Designing a nanobody against the phage P2 integrase

The surface this nanobody covers is built mostly from helices, with a little loop at its edge, and it mixes hydrophobic side chains with polar and acidic ones. It belongs to the tyrosine recombinase domain of the integrase from Escherichia phage P2. Every structure and binding outcome here is a computed prediction, and none has been measured in an assay.

Target sequence: PETGYLTQEEIALLLAALDGDNKKIAILCLSTGARWGEAARLKAENIIHNRVTFVKTKTNKPRTVPISEAVAKMIADNKRGFLFPDADYPRFRRTMKAIKPDLPMGQATHALRHSFATHFMINGGSIITLQRILGHTRIEQTMVYAHFAPEYLQDAIS

Starting nanobody: EVQLVESGGGLVQPGGSLRLSCAASGFTFRYYAMSWVRQAPGKGLEWIGRIYDLGGTDYNPSLKSLVTISRDNSKNTLYLQMNSLRAEDTATYYCAKDRYLPLLPEDPLEGLDYWGQGTTVTVSS

Folding the sequences together gives this model.
């Protein structure tokens, strides 16, 4: 039931096995909940004052997500245009499969996003805030993560 | 409220061994990486190592041969095994909880959000 997200150890192993632009994209996805594709196409102009704007696509509305200064410095350069020209999704997918062999084919693009969402809830984040970060138009889409919340478990007990 | 309580410290002779424990409460222990840190009298903090949620470990290279970190998720307990102890291993030993950080800081101490009160180990010849 939770096979689509990475634990802290799996994240550490993945990031140690990645390099270059693929590592940067992975860190961005884990920090923001972005899907691989929207992160991989990010431009320097989309990062302003430690906020990342993921632009509109046919299936997703634009949204802006805060990032730490450390993440911003790691992914941004002083140039305009695409941040990750050497993105290599097939190599990323092979690396992900090596780290998490039970991950179903085709889930690599969303596994990092699911990991962000899961850990956001574990750490006590608001489900309403998560809905906004992920760009879900209906709360039901976000509610799949609700059971990770400490407040949810504590409320159910008391 | 997160609580971490270290125990098992005391006086030990050089060359001896000691096992420290850390009882954790107030959070879901099995989700989090945990660290051990020590501070010798009059000295700064020295990170010993980390154990991840699934049991993998990272160690300070200078201490790697002397220590083993383990955990028992069913008891919410973190352990530090120390062998071949020397006088310079005299310190207060702390357990600490790592936070979720996709970008790990270069200083592993920056990732630690809750600390225990510590247990004192004295290695005396």
């Amino acid at each position: 039931p939770e096979t689509g997200y990475l634990t802290q150890e799996e994240i550490a192993l993945l990031l140690a096995a990645l390099d270059g632009d693929n590592k940067k994209i992975a860190i961005l996805c884990l920090s923001t909940g972005a899907r691989w594709g929207e992160a991989a196409r990010l431009k320097a102009e989309n990062i302003i004052h430690n906020r990342v704007t993921f632009v509109k696509t046919k299936t997703n509305k634009p949204r802006t997500v805060p990032i730490s200064e450390a993440v911003a410095k790691m992914i941004a350069d002083n140039k305009r245009g695409f941040l990750f020209p050497d993105a290599d999704y097939p190599r990323f997918r092979r690396t992900m499969k090596a780290i998490k062999p039970d991950l179903p084919m085709g889930q690599a693009t969303h596994a990092l996003r699911h990991s962000f969402a899961t850990h956001f809830m574990i750490n006590g984040g608001s489900i309403i805030t998560l809905q906004r970060i992920l760009g879900h138009t209906r709360i039901e889409q976000t509610m799949v993560y609700a059971h990770f919340a400490p407040e949810y478990l504590q409320d159910a007990i008391s | 409220e997160v609580q971490l309580v270290e125990s098992g410290g005391g006086l030990v002779q050089p060359g001896g061994s000691l096992r420290l424990s850390c009882a954790a409460s107030g959070f879901t222990f099995r989700y989090y990486a945990m660290s051990w840190v020590r501070q010798a009298p009059g000295k700064g903090l020295e990170w010993i190592g980390r154990i991840y949620d699934l049991g993998g470990t990272d160690y300070n290279p200078s201490l790697k041969s002397l220590v083993t970190i383990s955990r028992d998720n069913s008891k919410n307990t973190l352990y530090l095994q120390m062998n071949s102890l020397r006088a310079e291993d005299t310190a207060t030993y702390y357990c600490a909880k790592d936070r979720y950080l996709p970008l790990l800081p270069e200083d592993p101490l920056e990732g630690l959000d809750y600390w225990g009160q510590g247990t004192t180990v004295t290695v005396s010849s």

Residues are numbered sequentially along each chain, without an antibody numbering scheme. At the start, all three of the nanobody's binding loops meet the target. In CDR1, Tyr31 and Tyr32 rest against target Ile122. CDR2 gathers around target Glu9. In CDR3, Tyr100, Pro102 and Leu103 cover a largely hydrophobic patch that includes target Ile11, Ile27, Leu30 and Val71. Each variant is made from, and compared with, the best design so far, called the reference.

The A33I/L54G/R99F variant's affinity is estimated to be lower than that of the starting design. The nanobody sits differently on the target. Its residue 33 loses a backbone hydrogen bond to target Gln8, and residue 54 leaves target Glu9 and Glu10 to bond with the backbone of Gly124. In CDR3, Arg99 only grazes target Gln8, whereas Phe99 lies against target Pro66. With the whole pose changed, no single mutation can be blamed, and none is kept.

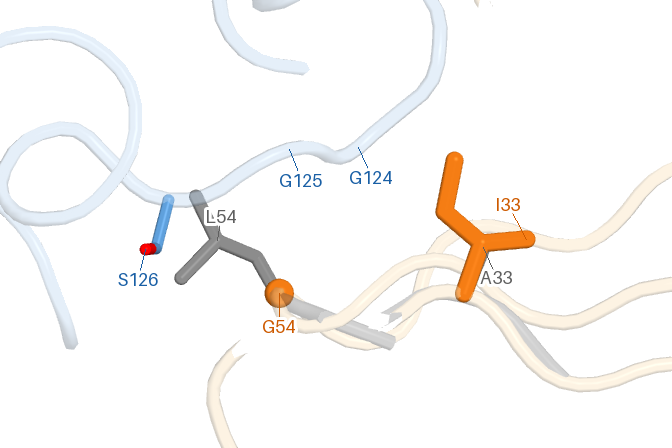
L54G and A33I near target Gly124, Gly125 and Ser126, with the old binder laid onto the new pose, old side chains in gray, new ones in orange and target residues in blue. Each close-up shows one of several predicted models, with close polar atoms joined by dashes; some don't hold up in repeat predictions, and the text doesn't count them.

Y31F/Y100F/L109G is predicted to bind far more loosely. Binder Phe31 keeps target Ile122 and adds Phe148 and Leu153, while position 109 makes no lasting contact either way. Binder Tyr100 lies against target Ile11 and His119 and hydrogen bonds to the Leu30 backbone, but Phe100 shifts to target Gln8 and Ala12. Binder Pro102 also loses its hold on target Leu30 and Ser31. A reasonable inference is that the tyrosine hydroxyl helps position CDR3. The reference stands.

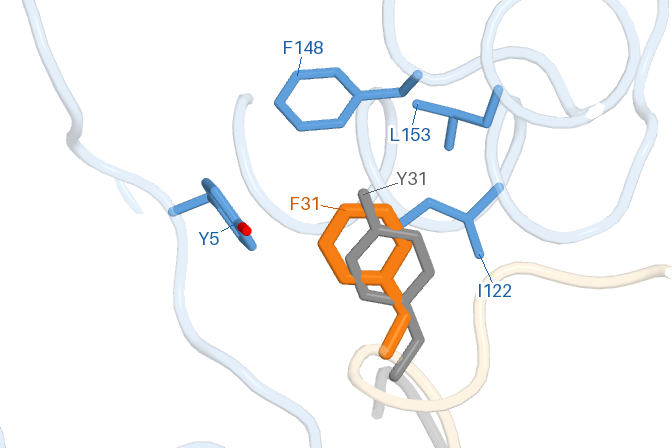
Y31F with target Tyr5, Ile122, Phe148 and Leu153.

T28G/L54G is a slight predicted improvement and becomes the reference. Position 28 in CDR1 has no stable contact before or after. In CDR2, Gly54 gives up the leucine's packing against target Glu9 and Glu10 but keeps the backbone hydrogen bond to Glu9. Binder Asp53 trades a hydrogen bond to target Thr7 for packing against Gln8. Glycine may let the loop turn more easily, although the two mutations are not separated here.

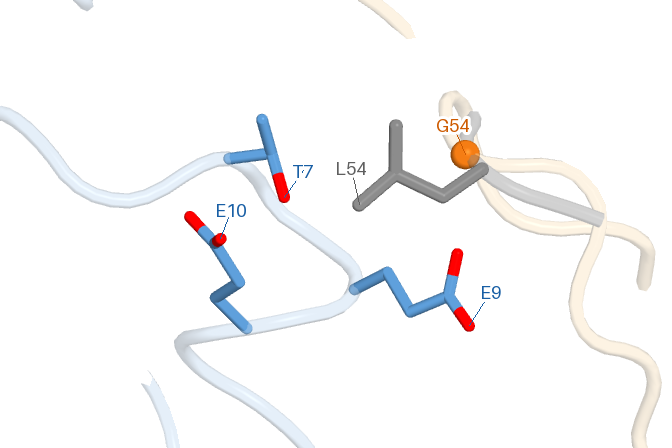
L54G with target Thr7, Glu9 and Glu10.

The modelled interface of G26F/Y100H/L104V is likely far worse than that of the reference, which is retained. No reliable pose emerges, so we can reason only from the old contacts. Binder Gly26 just brushes target Tyr152 and binder Leu104 has no settled partner, which makes position 100 the main suspect. Histidine is shorter than tyrosine and may be unable to reach the backbone of target Leu30.

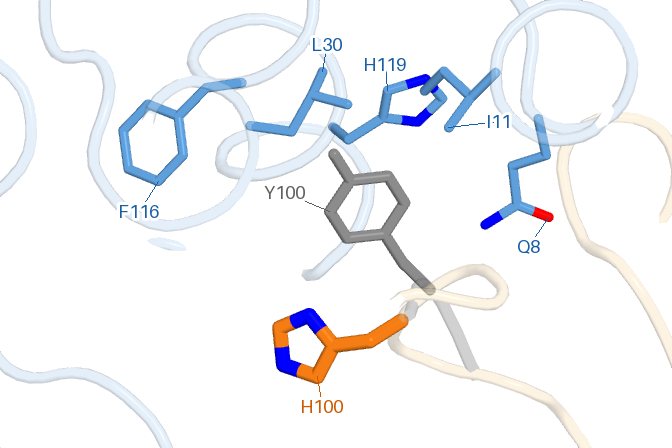
Y100H with target Gln8, Ile11, Leu30, Phe116 and His119.

The computed verdict on Y32N is a probable loss in affinity. Binder Tyr32 lies against target Ile122 and hydrogen bonds to Asn123, while the smaller asparagine hardly reaches either. CDR1 picks up contacts with target Tyr152, but binder Tyr100 loses target Ile11, His119 and the bond to Leu30. A single mutation in one loop can thus unsettle another. The reference is unchanged.

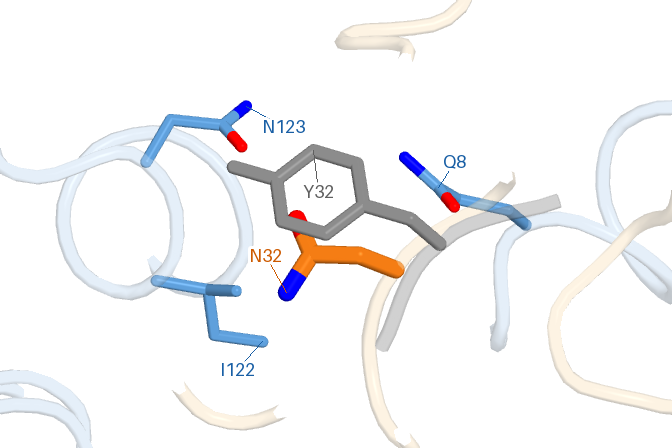
Y32N with target Gln8, Ile122 and Asn123.

According to the model, Y52M/G54Y/P102S likely diminishes binding greatly, and it is dropped. The complex cannot be placed with confidence. In the reference, binder Tyr52 covers target Glu9 and Ala12, Gly54 bonds to target Glu9, and Pro102 sits on target Leu30 and Ser31. Losing a ring at 52, crowding the CDR2 turn or putting polar serine against leucine could each contribute.

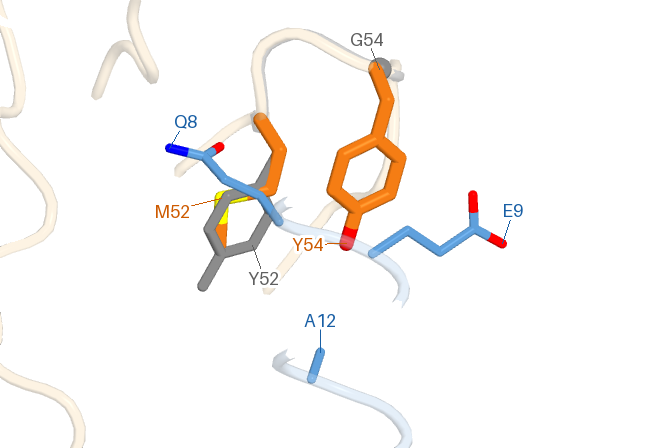
G54Y and Y52M with target Gln8, Glu9 and Ala12, the old binder laid onto the new pose.

The affinity of D53K/P102S/L103Y is estimated to be much lower, so the reference holds. Again there is no trustworthy pose. Lysine might seem a better neighbor for target Glu9 than the like-charged Asp53, but that aspartate hydrogen bonds to the target backbone at Gln8 and Glu9, a role lysine may not fill. The other mutations bring hydroxyl groups to the hydrophobic patch, where binder Leu103 meets target Ile27, Ala70 and Val71. These effects cannot be untangled.

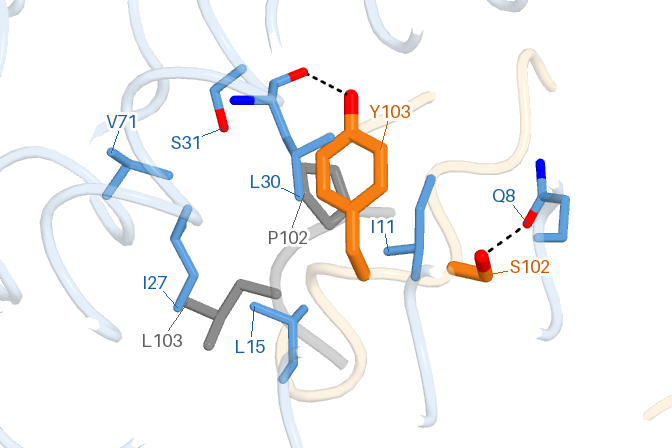
L103Y and P102S with target Leu15, Ile27, Leu30, Ser31 and Val71.

G55H/P102T is also expected to bind far more loosely and is set aside. Its pose is too uncertain to interpret. Binder Gly55 bonds through its backbone to target Glu9, in a turn that may not accommodate histidine. Threonine at 102 removes proline's rigidity and adds polarity beside target Leu30. Either could account for the loss.

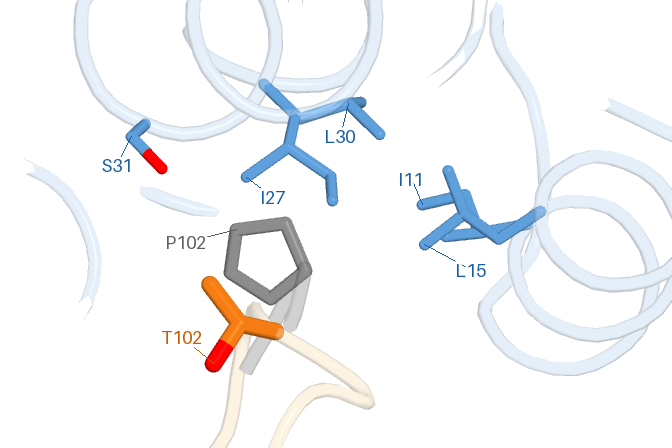
P102T with target Ile11, Leu15, Ile27, Leu30 and Ser31.

Y32N/A33I/L103F is a slight computed improvement, and all three mutations carry forward. Binder Asn32 again makes only glancing contact, but Ile33 now packs against target Gln8, which alanine scarcely reaches in the previous reference. Binder Phe103 keeps target Ile27 and Ala70 and exchanges Val71 for Met74, while binder Pro102 gains target Ile27. Since Y32N alone is unfavorable, one or both of its companions appear to compensate.

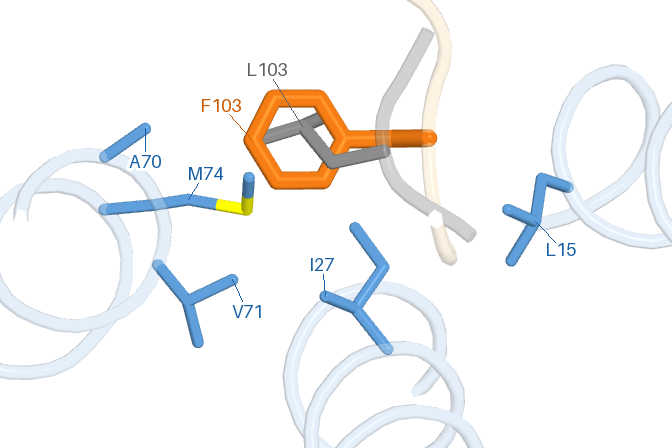
L103F with target Leu15, Ile27, Ala70, Val71 and Met74.

The predicted interface of N32F/P102V/F103L is about as good as that of the reference, which stays. Binder Phe32 packs against target Ile122 and Asn123, Val102 keeps proline's contacts with target Ile27 and Leu30, and Leu103 touches target Ile27 and Met74 but not Ala70. Binder Tyr100 loses its bond to target Leu30. Gains and losses may be cancelling, so a level result does not make each mutation neutral.

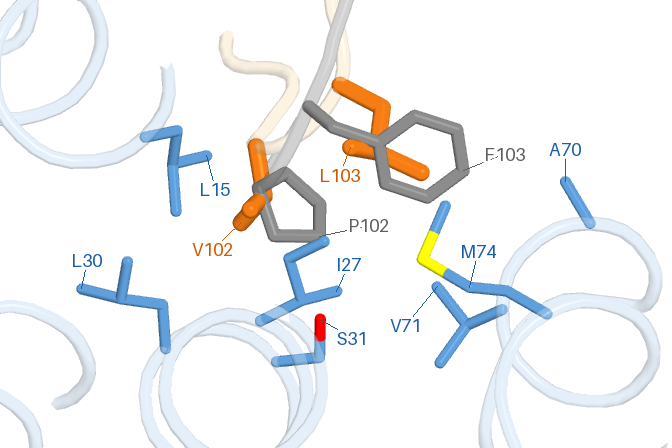
P102V and F103L with target Ile27, Leu30, Ala70, Val71 and Met74.

For N32S/G56Y/Y100W, the prediction is a probable loss in affinity, and the variant is not kept. Binder Ser32 only skims target Gln8. Binder Tyr56 retains the backbone bond to target Glu9 and adds packing there. Binder Trp100 still meets target Gln8 and His119 but lacks the bond to Leu30, and binder Pro102 slips off target Ile27. This suggests that a larger ring does not replace the tyrosine hydroxyl.

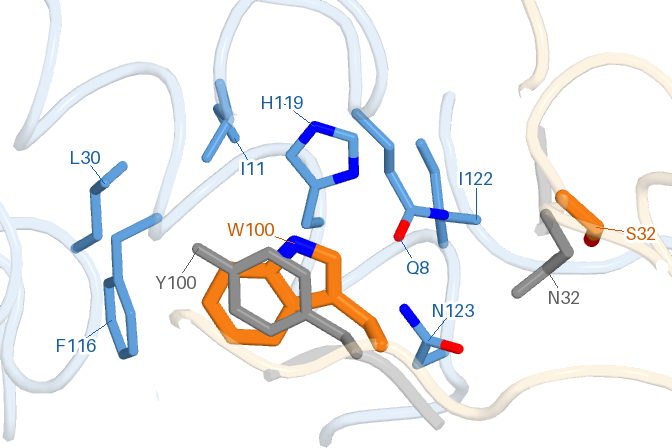
Y100W and N32S with target Gln8, Leu30, His119, Ile122 and Asn123.

The model indicates that F103L likely enhances binding, and this variant becomes the reference. The restored leucine reaches target Ile27, Ala70 and Met74, as phenylalanine does, and also regains Val71, though binder Pro102 loses target Ile27. A branched aliphatic side chain seems to fit between these helices better than a flat ring. Binder Lys97 also gains a hydrogen bond to target Asn123. Notice that this design differs from the unfavorable Y32N variant only by A33I, which isolates a predicted benefit of Ile33 in this background.

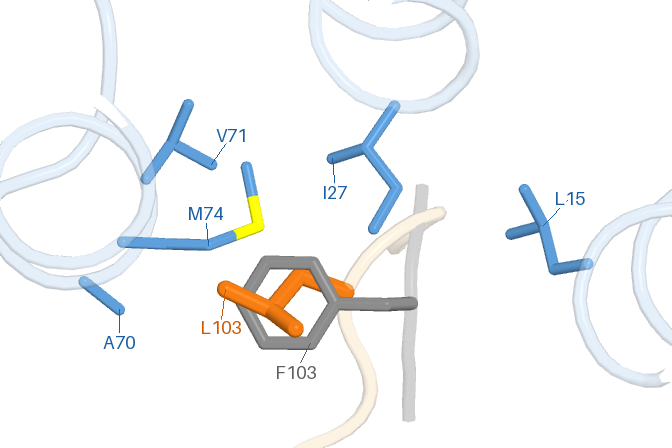
F103L with target Leu15, Ile27, Ala70, Val71 and Met74.

I33S/G54L/Y100F has a lower estimated affinity than the reference and is discarded. Binder Ser33 replaces packing against target Gln8 with a hydrogen bond, and Leu54 adds packing against target Thr7 and Glu9. Binder Phe100 stays on target Gln8, Ile11 and His119 but has no hydroxyl for Leu30. A new salt bridge from binder Arg30 to target Glu151 does not rescue the variant, perhaps because the contacts lost matter more than those gained.

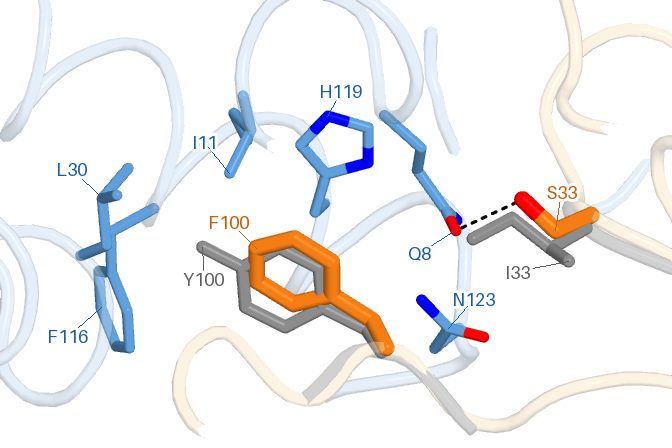
Y100F and I33S with target Gln8, Ile11, Leu30 and His119.

Y100Q/P102I is predicted to bind much more loosely, leaving the reference in place. Binder Gln100 hydrogen bonds to target Gln8 and Asn123 but abandons Ile11, His119 and the Leu30 backbone. Binder Ile102 keeps target Leu30 and adds Ile27, while Lys97 loses target Asn123 and Leu103 loses target Met74. Removing the tyrosine is the likelier cause, though losing proline's stiffness may add to it.

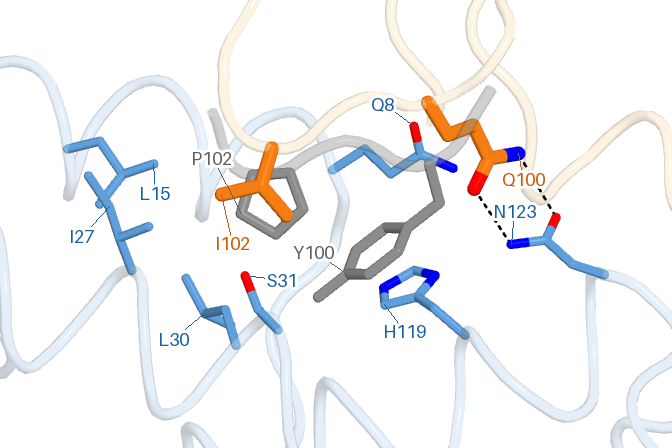
Y100Q and P102I with target Gln8, Ile27, Leu30, His119 and Asn123.

The best design overall is the one reached by F103L. It differs from the start by T28G/Y32N/A33I/L54G and is predicted to bind far better, with a confidently modelled interface.

Final nanobody: EVQLVESGGGLVQPGGSLRLSCAASGFGFRYNIMSWVRQAPGKGLEWIGRIYDGGGTDYNPSLKSLVTISRDNSKNTLYLQMNSLRAEDTATYYCAKDRYLPLLPEDPLEGLDYWGQGTTVTVSS

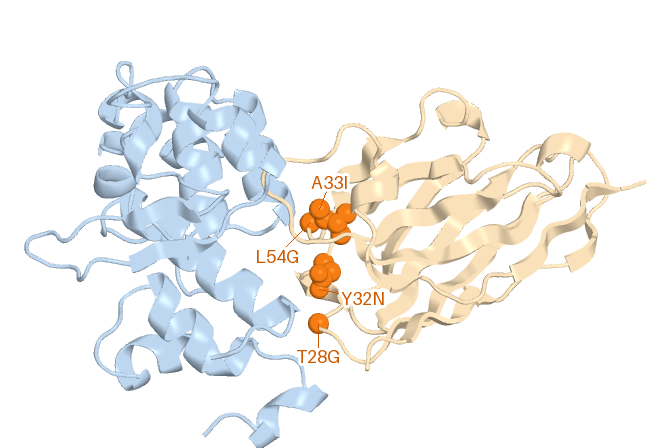
The whole final complex, with the target in pale blue, the binder in pale orange and side chains that differ from the start as orange spheres.

Against this target, the predictions favor a CDR3 anchored on the hydrophobic patch. Tyrosine suits binder position 100, where it packs against target Gln8, Ile11 and His119 and bonds to the Leu30 backbone. Every variant replacing it fares worse, though each carries other mutations too. Leucine is preferred to phenylalanine at 103, among target Ile27, Ala70, Val71 and Met74. Proline suits 102, against target Leu30, with valine tolerated in one combination, and Lys97 offers a hydrogen bond to target Asn123.

In CDR1, the favored design sets Tyr31 against target Ile122 and Phe148 and a branched, hydrophobic Ile33 against target Gln8. In CDR2, it surrounds target Glu9 with Tyr52, Asp53 and the backbone of glycines 54 to 56. The predictions argue against Asn32 when position 33 is still alanine. On the weaker evidence of combined mutations, they also discourage serine or threonine at 102, tyrosine at 103, lysine at 53 and bulky side chains in the CDR2 glycine turn.